# Side-chain replacements in a minibinder against a Parvibaculaceae PAS domain-containing protein

The target is a PAS domain-containing protein from Parvibaculaceae.

Target sequence: MLATDTSATDLPELEEGIALSHRSQAFLAYWNDVRGASKIPAADDVRPSDFISLLPYVRYLRWDGAGSLVFKVWGTALADWMNADLTGRNVFDLLPESERAAEQVRLKNLHSLPCGFVQQRRVTDISGMTRLFEFLTLPVAAGSDGQLRMIGPGSFVDAVPGERVELADDPKTVIHSFRYLDLGFGVPA

Starting binder: SKYEEEIREVKEKLEEILEEAEEERGKYDNPKVKKLAKFPLSAIMSYAKFLLFLIDEDDDDDDEEEEKFLELMEEAYEELKALLENYLGVAEDR

Co-folded model of the target and the binder:
Amino acid sequence: MLATDTSATDLPELEEGIALSHRSQAFLAYWNDVRGASKIPAADDVRPSDFISLLPYVRYLRWDGAGSLVFKVWGTALADWMNADLTGRNVFDLLPESERAAEQVRLKNLHSLPCGFVQQRRVTDISGMTRLFEFLTLPVAAGSDGQLRMIGPGSFVDAVPGERVELADDPKTVIHSFRYLDLGFGVPA
Amino acid sequence: SKYEEEIREVKEKLEEILEEAEEERGKYDNPKVKKLAKFPLSAIMSYAKFLLFLIDEDDDDDDEEEEKFLELMEEAYEELKALLENYLGVAEDR
């Protein structure tokens, strides 16, 4: 269950110096290459053919209005891990009501500098083992529709390649911690 | 638009790729099947899903831009088709 109270006062911050997972590092390198000299890649330049091996682990999000940030693509590995294809779901509907406003501010901040967002969670797998799961989220420019976008991979940071990880239906603890990622333009205060 | 029918046709082809890959991936629900045998199908499925999203977003009225978009989608479809055919060729040799 992902519906954990994520108020800033109740959550540990990500430990300083924790490196991004290998998958997140690979995707960040791609994102930097695509944007080139621009601060944010154009939506049309983010092409799935350029990162096929990462696609099962990637989700693409688009703002559809106030309070509505929708998964437009939810990768098949993510669907296997979460036992759900979240394509079409509003991110904020998956959160407790008490967390929605703060998370909206955090996710909107990605385009203001711009910056990235790294979120790590401790989750319980079906064997009872605590696993560390990471989401990296990076901004993408609005298309002709004027709607801002985001993209990024999710990973179990302690999984070996090819390892199947299944979450428990009722995990004992989900710890939500985060940091902004400085992309060369600063981070929010 | 001028290319509306062609875009609908490539959309249908991508939907067929997605369905075929999904059915083929379902054959690996047996826990004794290697997880790596499923990954090429997972990538093909995710790629097709992303392309279908891009087609759904397409509302360009400019004929030149729409022609370029169609060319990109057709190239991506041919790449997906080749990936799936290669995977199925290996599976047939088992």
């Amino acid at each position: 269950m992902l519906a954990t109270d994520t108020s800033a006062t109740d959550l540990p911050e990500l430990e300083e110096g924790i490196a991004l997972s290998h998958r997140s590092q690979a995707f960040l390198a791609y994102w930097n290459d695509v944007r080139g000299a621009s601060k944010i890649p154009a939506a049309d330049d983010v092409r799935p053919s350029d990162f096929i091996s990462l696609l099962p682990y990637v989700r693409y999000l688009r703002w559809d209005g106030a309070g509505s940030l929708v998964f437009k693509v939810w990768g098949t590995a993510l669907a296997d891990w979460m036992n759900a294809d979240l394509t079409g779901r509003n991110v904020f509907d998956l959160l407790p009501e008490s967390e929605r406003a703060a998370e909206q501010v955090r996710l909107k901040n990605l385009h203001s500098l711009p910056c990235g967002f790294v979120q790590q969670r401790r989750v319980t797998d079906i064997s009872g083992m605590t696993r560390l799961f990471e989401f990296l989220t990076l901004p993408v420019a609005a298309g002709s529709d004027g709607q801002l976008r985001m993209i990024g991979p999710g990973s179990f940071v302690d999984a070996v390649p090819g390892e199947r990880v299944e979450l428990a239906d009722d995990p004992k603890t989900v710890i939500h911690s985060f940091r902004y990622l400085d992309l060369g333009f600063g981070v929010p205060a | 638009s001028k290319y509306e029918e062609e875009i609908r046709e490539v959309k249908e082809k991508l939907e067929e790729i997605l369905e075929e890959a999904e059915e083929e991936r379902g054959k690996y629900d047996n826990p004794k099947v290697k997880k790596l045998a499923k990954f090429p199908l997972s990538a093909i499925m995710s790629y097709a899903k992303f392309l279908l999203f891009l087609i759904d977003e397409d509302d360009d009225d400019d004929d030149e831009e729409e022609e370029k978009f169609l060319e990109l989608m057709e190239e991506a479809y041919e790449e997906l088709k080749a990936l799936l055919e290669n995977y199925l060729g290996v599976a047939e040799d088992r």

All structures and binding outcomes here are computational estimates, and none has been measured.

## Y47→A, L54→F, E79→S

With Y47→A, L54→F and E79→S in the binder, predicted binding is much weaker. Y47, on the binder's third helix, covers target P48, S49, I52 and L55, whereas alanine only grazes P48 and L55. F54 keeps the contact with target P48, and S79 gives up a marginal one. Losing the ring is the likeliest cause, and the start remains the working design.

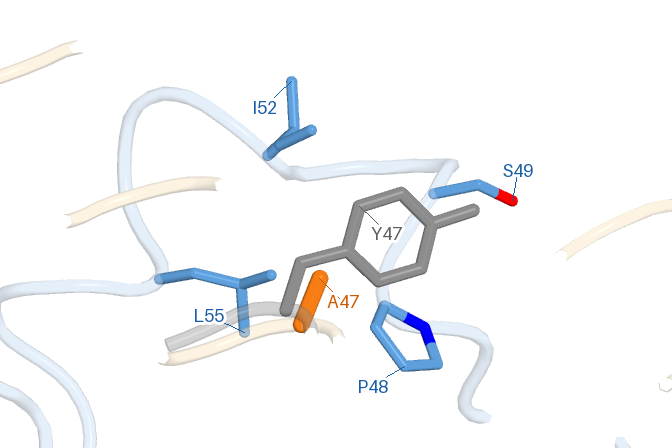
Y47→A beside target P48, S49, I52 and L55, with the old side chain gray, the new one orange and target residues blue. These views use one predicted model apiece and draw its polar contacts as dashes; some don't hold up in repeat predictions, and the text doesn't count them.

## K35→E, F39→H, S42→N

Together, K35→E, F39→H and S42→N are favored by the calculation. Early in helix 3, N42 keeps serine's contacts with target P56 and T76, and its longer amide adds hydrogen bonds to T76 and D80. Binder A37 also settles against target A77 and W81. These gains may outweigh H39 leaving target S53, P56 and Y57, and E35 loosening from G162. All three replacements enter the working design.

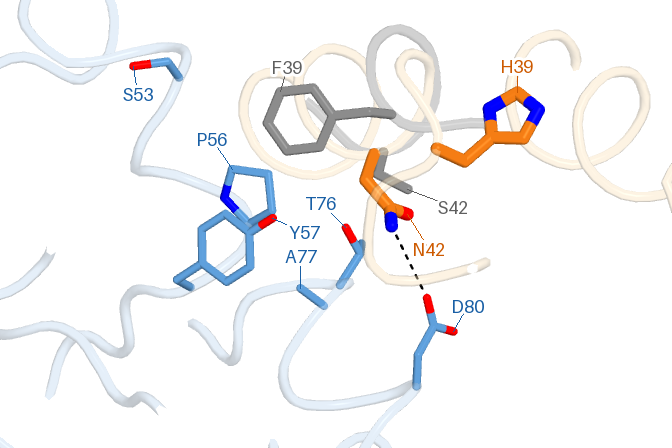
S42→N and F39→H near target P56, Y57, T76 and D80.

## A37→R, A43→W, F53→A

The candidate carrying A37→R, A43→W and F53→A is strongly disfavored. On helix 2, R37 loses the backbone hydrogen bond to target D80. Despite its size, W43 only brushes target P56, while A53 withdraws from the target's Y60, K72 and V73 strand surface. Poorly placed bulk and a missing ring could both contribute, and the candidate is dropped.

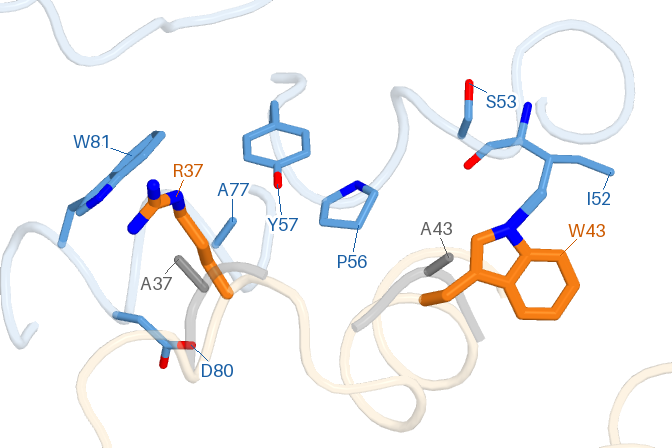
A37→R and A43→W near target P56, A77, D80 and W81.

## F50→K, F53→K, L54→I, E79→D

F50→K, F53→K, L54→I and E79→D are expected to hurt severely, and are discarded. No reliable binding arrangement emerges, so the new contacts are unknown. F50 had occupied a largely nonpolar patch formed by target P48, L55, Y60 and V73. Lysine there would plausibly bury a charge, while K53 would face the target's positive K72.

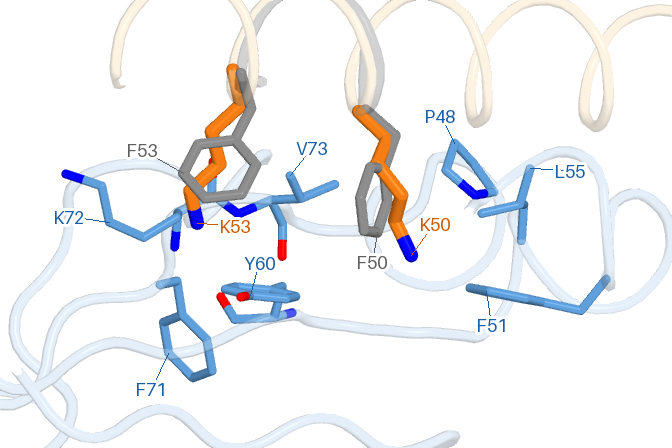
F50→K and F53→K, laid onto the earlier pose, near target L55, Y60, K72 and V73.

## A37→E, K49→R, F53→V, D58→F

Predicted affinity is lower with A37→E, K49→R, F53→V and D58→F, so none is kept. E37 hydrogen-bonds to target W81 but loses A77 and D80. R49 preserves the salt bridge to target D85 without lysine's hydrogen bond to the W74 backbone, suggesting that geometry matters alongside charge. V53 retains its neighbors, and F58 finds no steady partner.

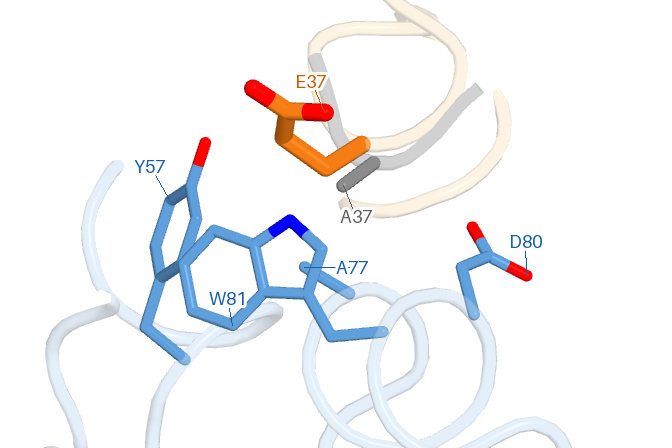
A37→E beside target A77, D80 and W81.

## L36→I, M45→L, F50→L

The combination L36→I, M45→L and F50→L is predicted to be very harmful and is set aside. L45 still meets target T76, and I36 loses only a faint touch on D80. L50, however, no longer reaches target L55, and the binder shifts. Leucine may be too small to replace the ring.

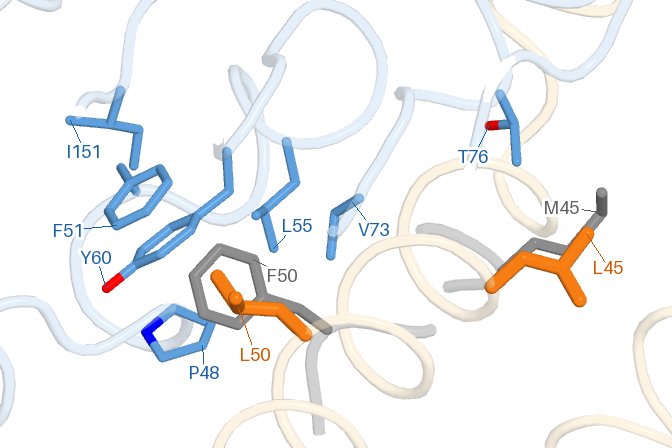
F50→L and M45→L near target P48, L55, Y60 and T76.

## E35→K, A43→T, K49→I, E57→W

After E35→K, A43→T, K49→I and E57→W, predicted binding is far weaker. I49 forfeits the bonds to target W74 and D85, and W57 loses the salt bridges to R62 and R149. T43 trades target P56 for I52, while K35 remains peripheral. Removing complementary charges probably explains much of the decline, and the working design stands.

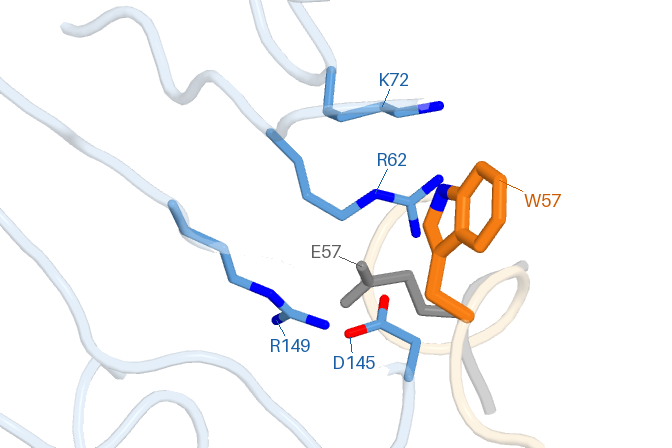
E57→W among target R62, K72, D145 and R149.

## F50→I, L51→M, F53→L

The calculation heavily disfavors F50→I, L51→M and F53→L, which are not retained. I50 loses target L55 and Y60, and L53 keeps only K72. M51 moves against target P48 as binder L54 leaves it. Hydrophobicity alone appears insufficient, since these aliphatic side chains cover less than the rings did.

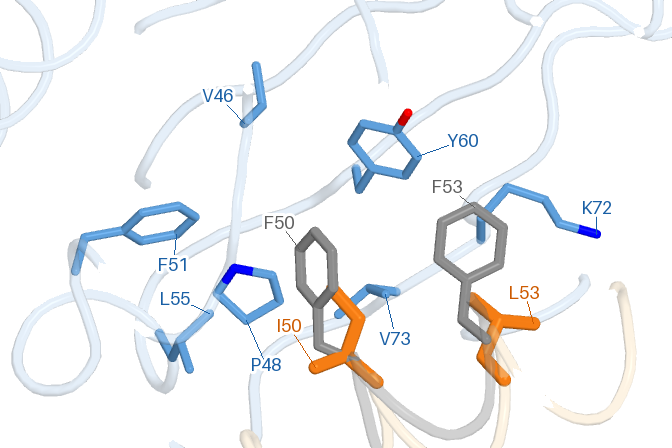
F50→I and F53→L near target L55, Y60, K72 and V73.

## S46→T, Y47→F, L72→E, E79→L

S46→T, Y47→F, L72→E and E79→L are predicted to be helpful as a group. T46 retains the hydrogen bonds to target T76 while adding a methyl group near L55 and P56. F47 keeps tyrosine's partners, suggesting that the hydroxyl is dispensable. On helix 4, E72 lightly approaches target R47 and L79 stays marginal. Binder K49 gains a hydrogen bond to target T87. These modest changes identify no single cause, and all four replacements join the working design.

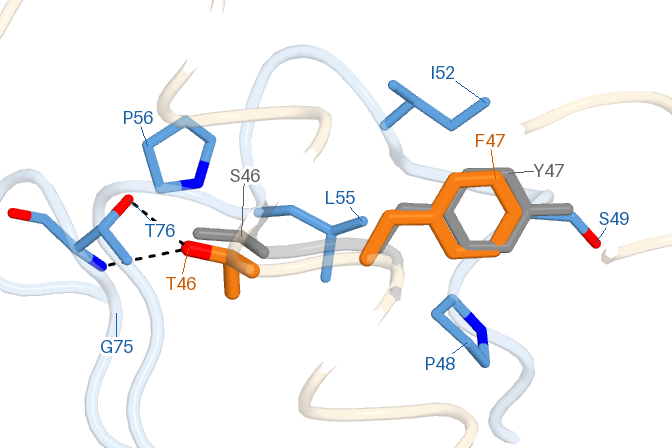
S46→T and Y47→F near target P48, I52, L55 and T76.

## N42→R, A43→I, L51→A, E57→V

N42→R, A43→I, L51→A and E57→V lower predicted affinity and are left behind. R42 forms a salt bridge with target D80 but surrenders the hydrogen bonds to T76. I43 adds target I52, and A51 loses a slight contact. V57 cannot pair with target R62 and R149, so the new bridge apparently fails to repay the polar losses.

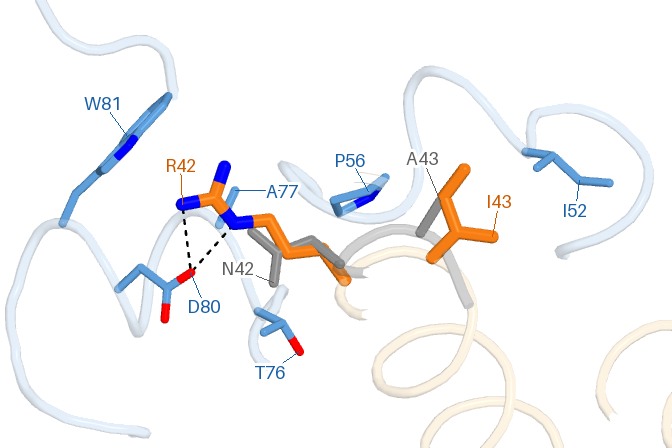
N42→R and A43→I near target I52, P56, T76 and D80.

## F50→L, F53→E, L83→V

With F50→L, F53→E and L83→V, predicted affinity is much lower. L50 misses target L55 and I151, E53 loses V73, and V83 slips away from I52. Helix 2 also sheds contacts with target A77, D80 and W81. The result again points to the value of the rings, and the candidate is abandoned.

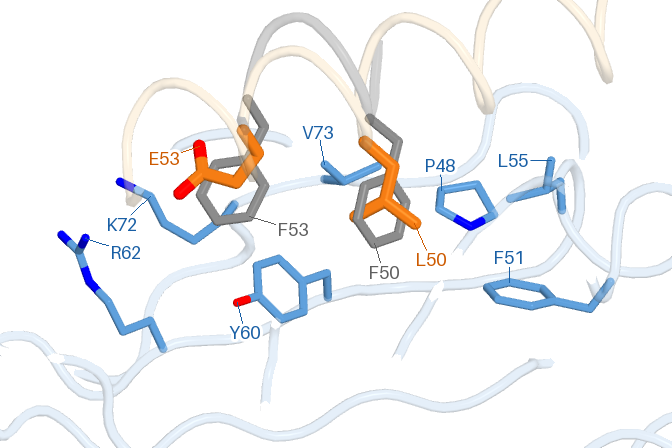
F50→L and F53→E near target L55, Y60, K72 and V73.

## K34→R, F47→Q, L51→M, E72→L

The set K34→R, F47→Q, L51→M and E72→L is expected to hurt considerably and goes no further. Q47 loses target I52, and the other replacements lose light contacts. Helix 2 loosens despite a new salt bridge between binder K38 and target D80. Glutamine's polar amide is probably a poor cover for this largely nonpolar patch.

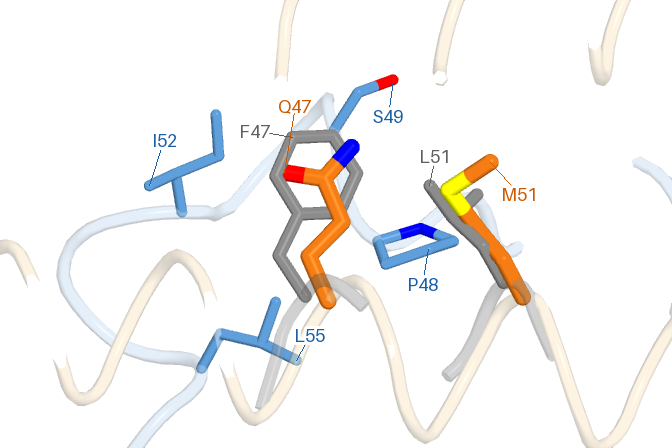
F47→Q beside target P48, S49, I52 and L55.

## A43→V, L54→I, Y77→L

A43→V, L54→I and Y77→L are predicted to be harmless, with no clear gain. V43 still rests against target P56 and I54 against P48, while binder position 77 stays off the interface. These sites seem to tolerate conservative changes, but the working design is unchanged.

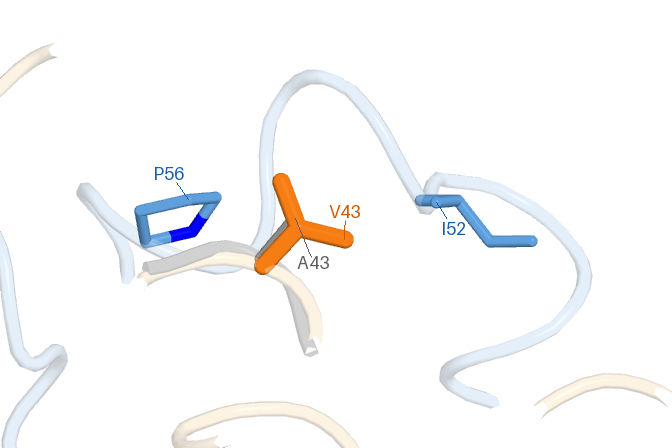
A43→V beside target I52 and P56.

## L36→A, A37→E, K49→A, F53→V

Predicted binding is weaker for L36→A, A37→E, K49→A and F53→V. A36 and E37 disengage from target A77, D80 and W81, A49 loses lysine's polar network, and V53 loses target V73. The binder shifts, plausibly because several anchors go at once, and the candidate is not adopted.

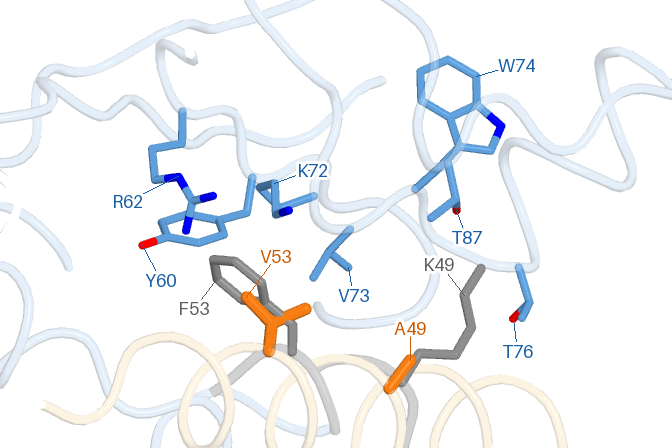
F53→V and K49→A near target Y60, V73, W74 and T87.

## L36→K, A43→I, F50→W, F53→E

L36→K, A43→I, F50→W and F53→E are disfavored and not carried forward. W50 extends to target V46 and F51, and I43 reaches I52. E53 forms a salt bridge with target K72 but leaves Y60 and V73, while K36 loses D80. These losses may mask any benefit from tryptophan, which is not tested alone.

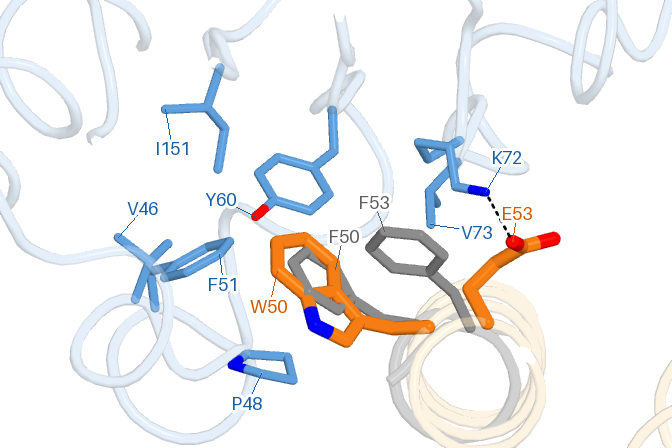
F50→W and F53→E near target F51, Y60, K72 and V73.

## K34→I, F47→H, F53→W

The candidate with K34→I, F47→H and F53→W has lower predicted affinity and is rejected. H47 keeps the same partners but offers them a smaller, more polar ring, which may suit them less well. W53 loses target V73, I34 loses a faint contact with W81, and helix 2 again loosens.

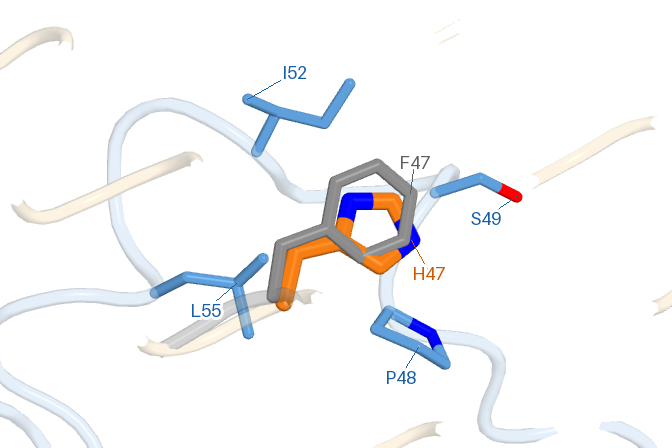
F47→H beside target P48, S49, I52 and L55.

## K38→I, A43→T, K49→V

K38→I, A43→T and K49→V are predicted to be harmful, leaving the working design in place. I38 remains peripheral and T43 adds target I52. V49 meets target V73 but cannot bond to W74, D85 or T87, and the pose moves. Nonpolar contact seems an inadequate substitute for lysine's amino group.

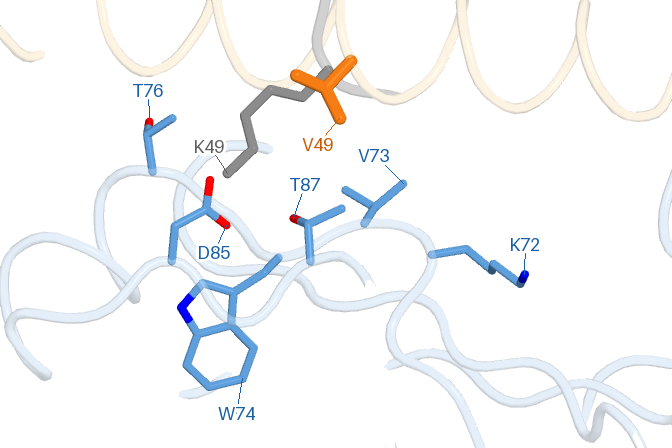
K49→V near target V73, W74, D85 and T87.

## L36→I, A43→L, F53→W, L54→K

L36→I, A43→L, F53→W and L54→K weaken predicted binding and are not kept. I36 stays against target D80, L43 adds I52 and L55, and W53 reaches R62. K54 exchanges target P48 for hydrogen bonds to the target backbone at A43 and V46. Binder E57 loses its bridge to target R62, perhaps through crowding by tryptophan, although the contacts do not settle the cause.

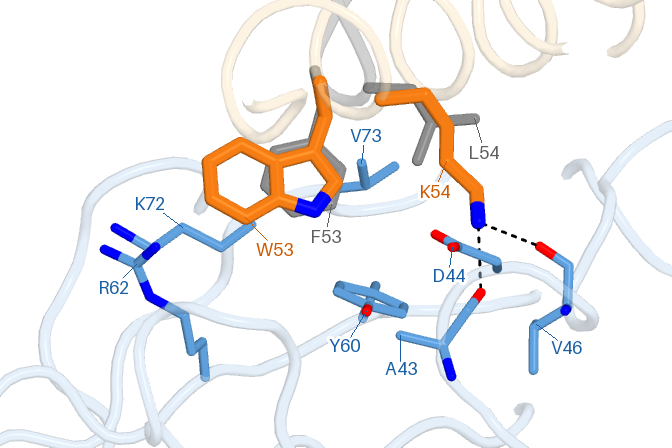
F53→W and L54→K near target A43, V46, Y60 and R62.

## What the predictions favor

The best design combines K35→E, F39→H, S42→N, S46→T, Y47→F, L72→E and E79→L, and its interface is confidently predicted.

Final binder: SKYEEEIREVKEKLEEILEEAEEERGKYDNPKVKELAKHPLNAIMTFAKFLLFLIDEDDDDDDEEEEKFLEEMEEAYELLKALLENYLGVAEDR

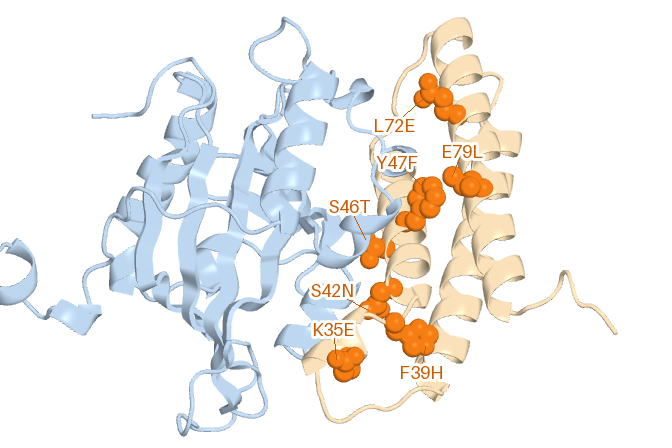
The final complex, with the target pale blue, the binder pale orange and side chains differing from the start as orange spheres.

Because replacements come in groups, individual preferences remain inferences. The predictions favor an aromatic face on binder helix 3, with F47 over target P48, I52 and L55, F50 between L55, Y60 and V73, and F53 against Y60, K72 and V73.

Around this face, they favor matched polar groups: binder N42 and T46 for target T76, with N42 also reaching D80; binder K49 for target W74, D85 and T87; and binder E57 for target R62 and R149. Alanine suits binder position 37 against target A77 and W81. Alanine or valine fits binder position 43, and leucine or isoleucine position 54.

The changes to avoid are shrinking the rings or making them polar, removing the charges at binder positions 49 and 57, and adding bulk merely to reach more of the target.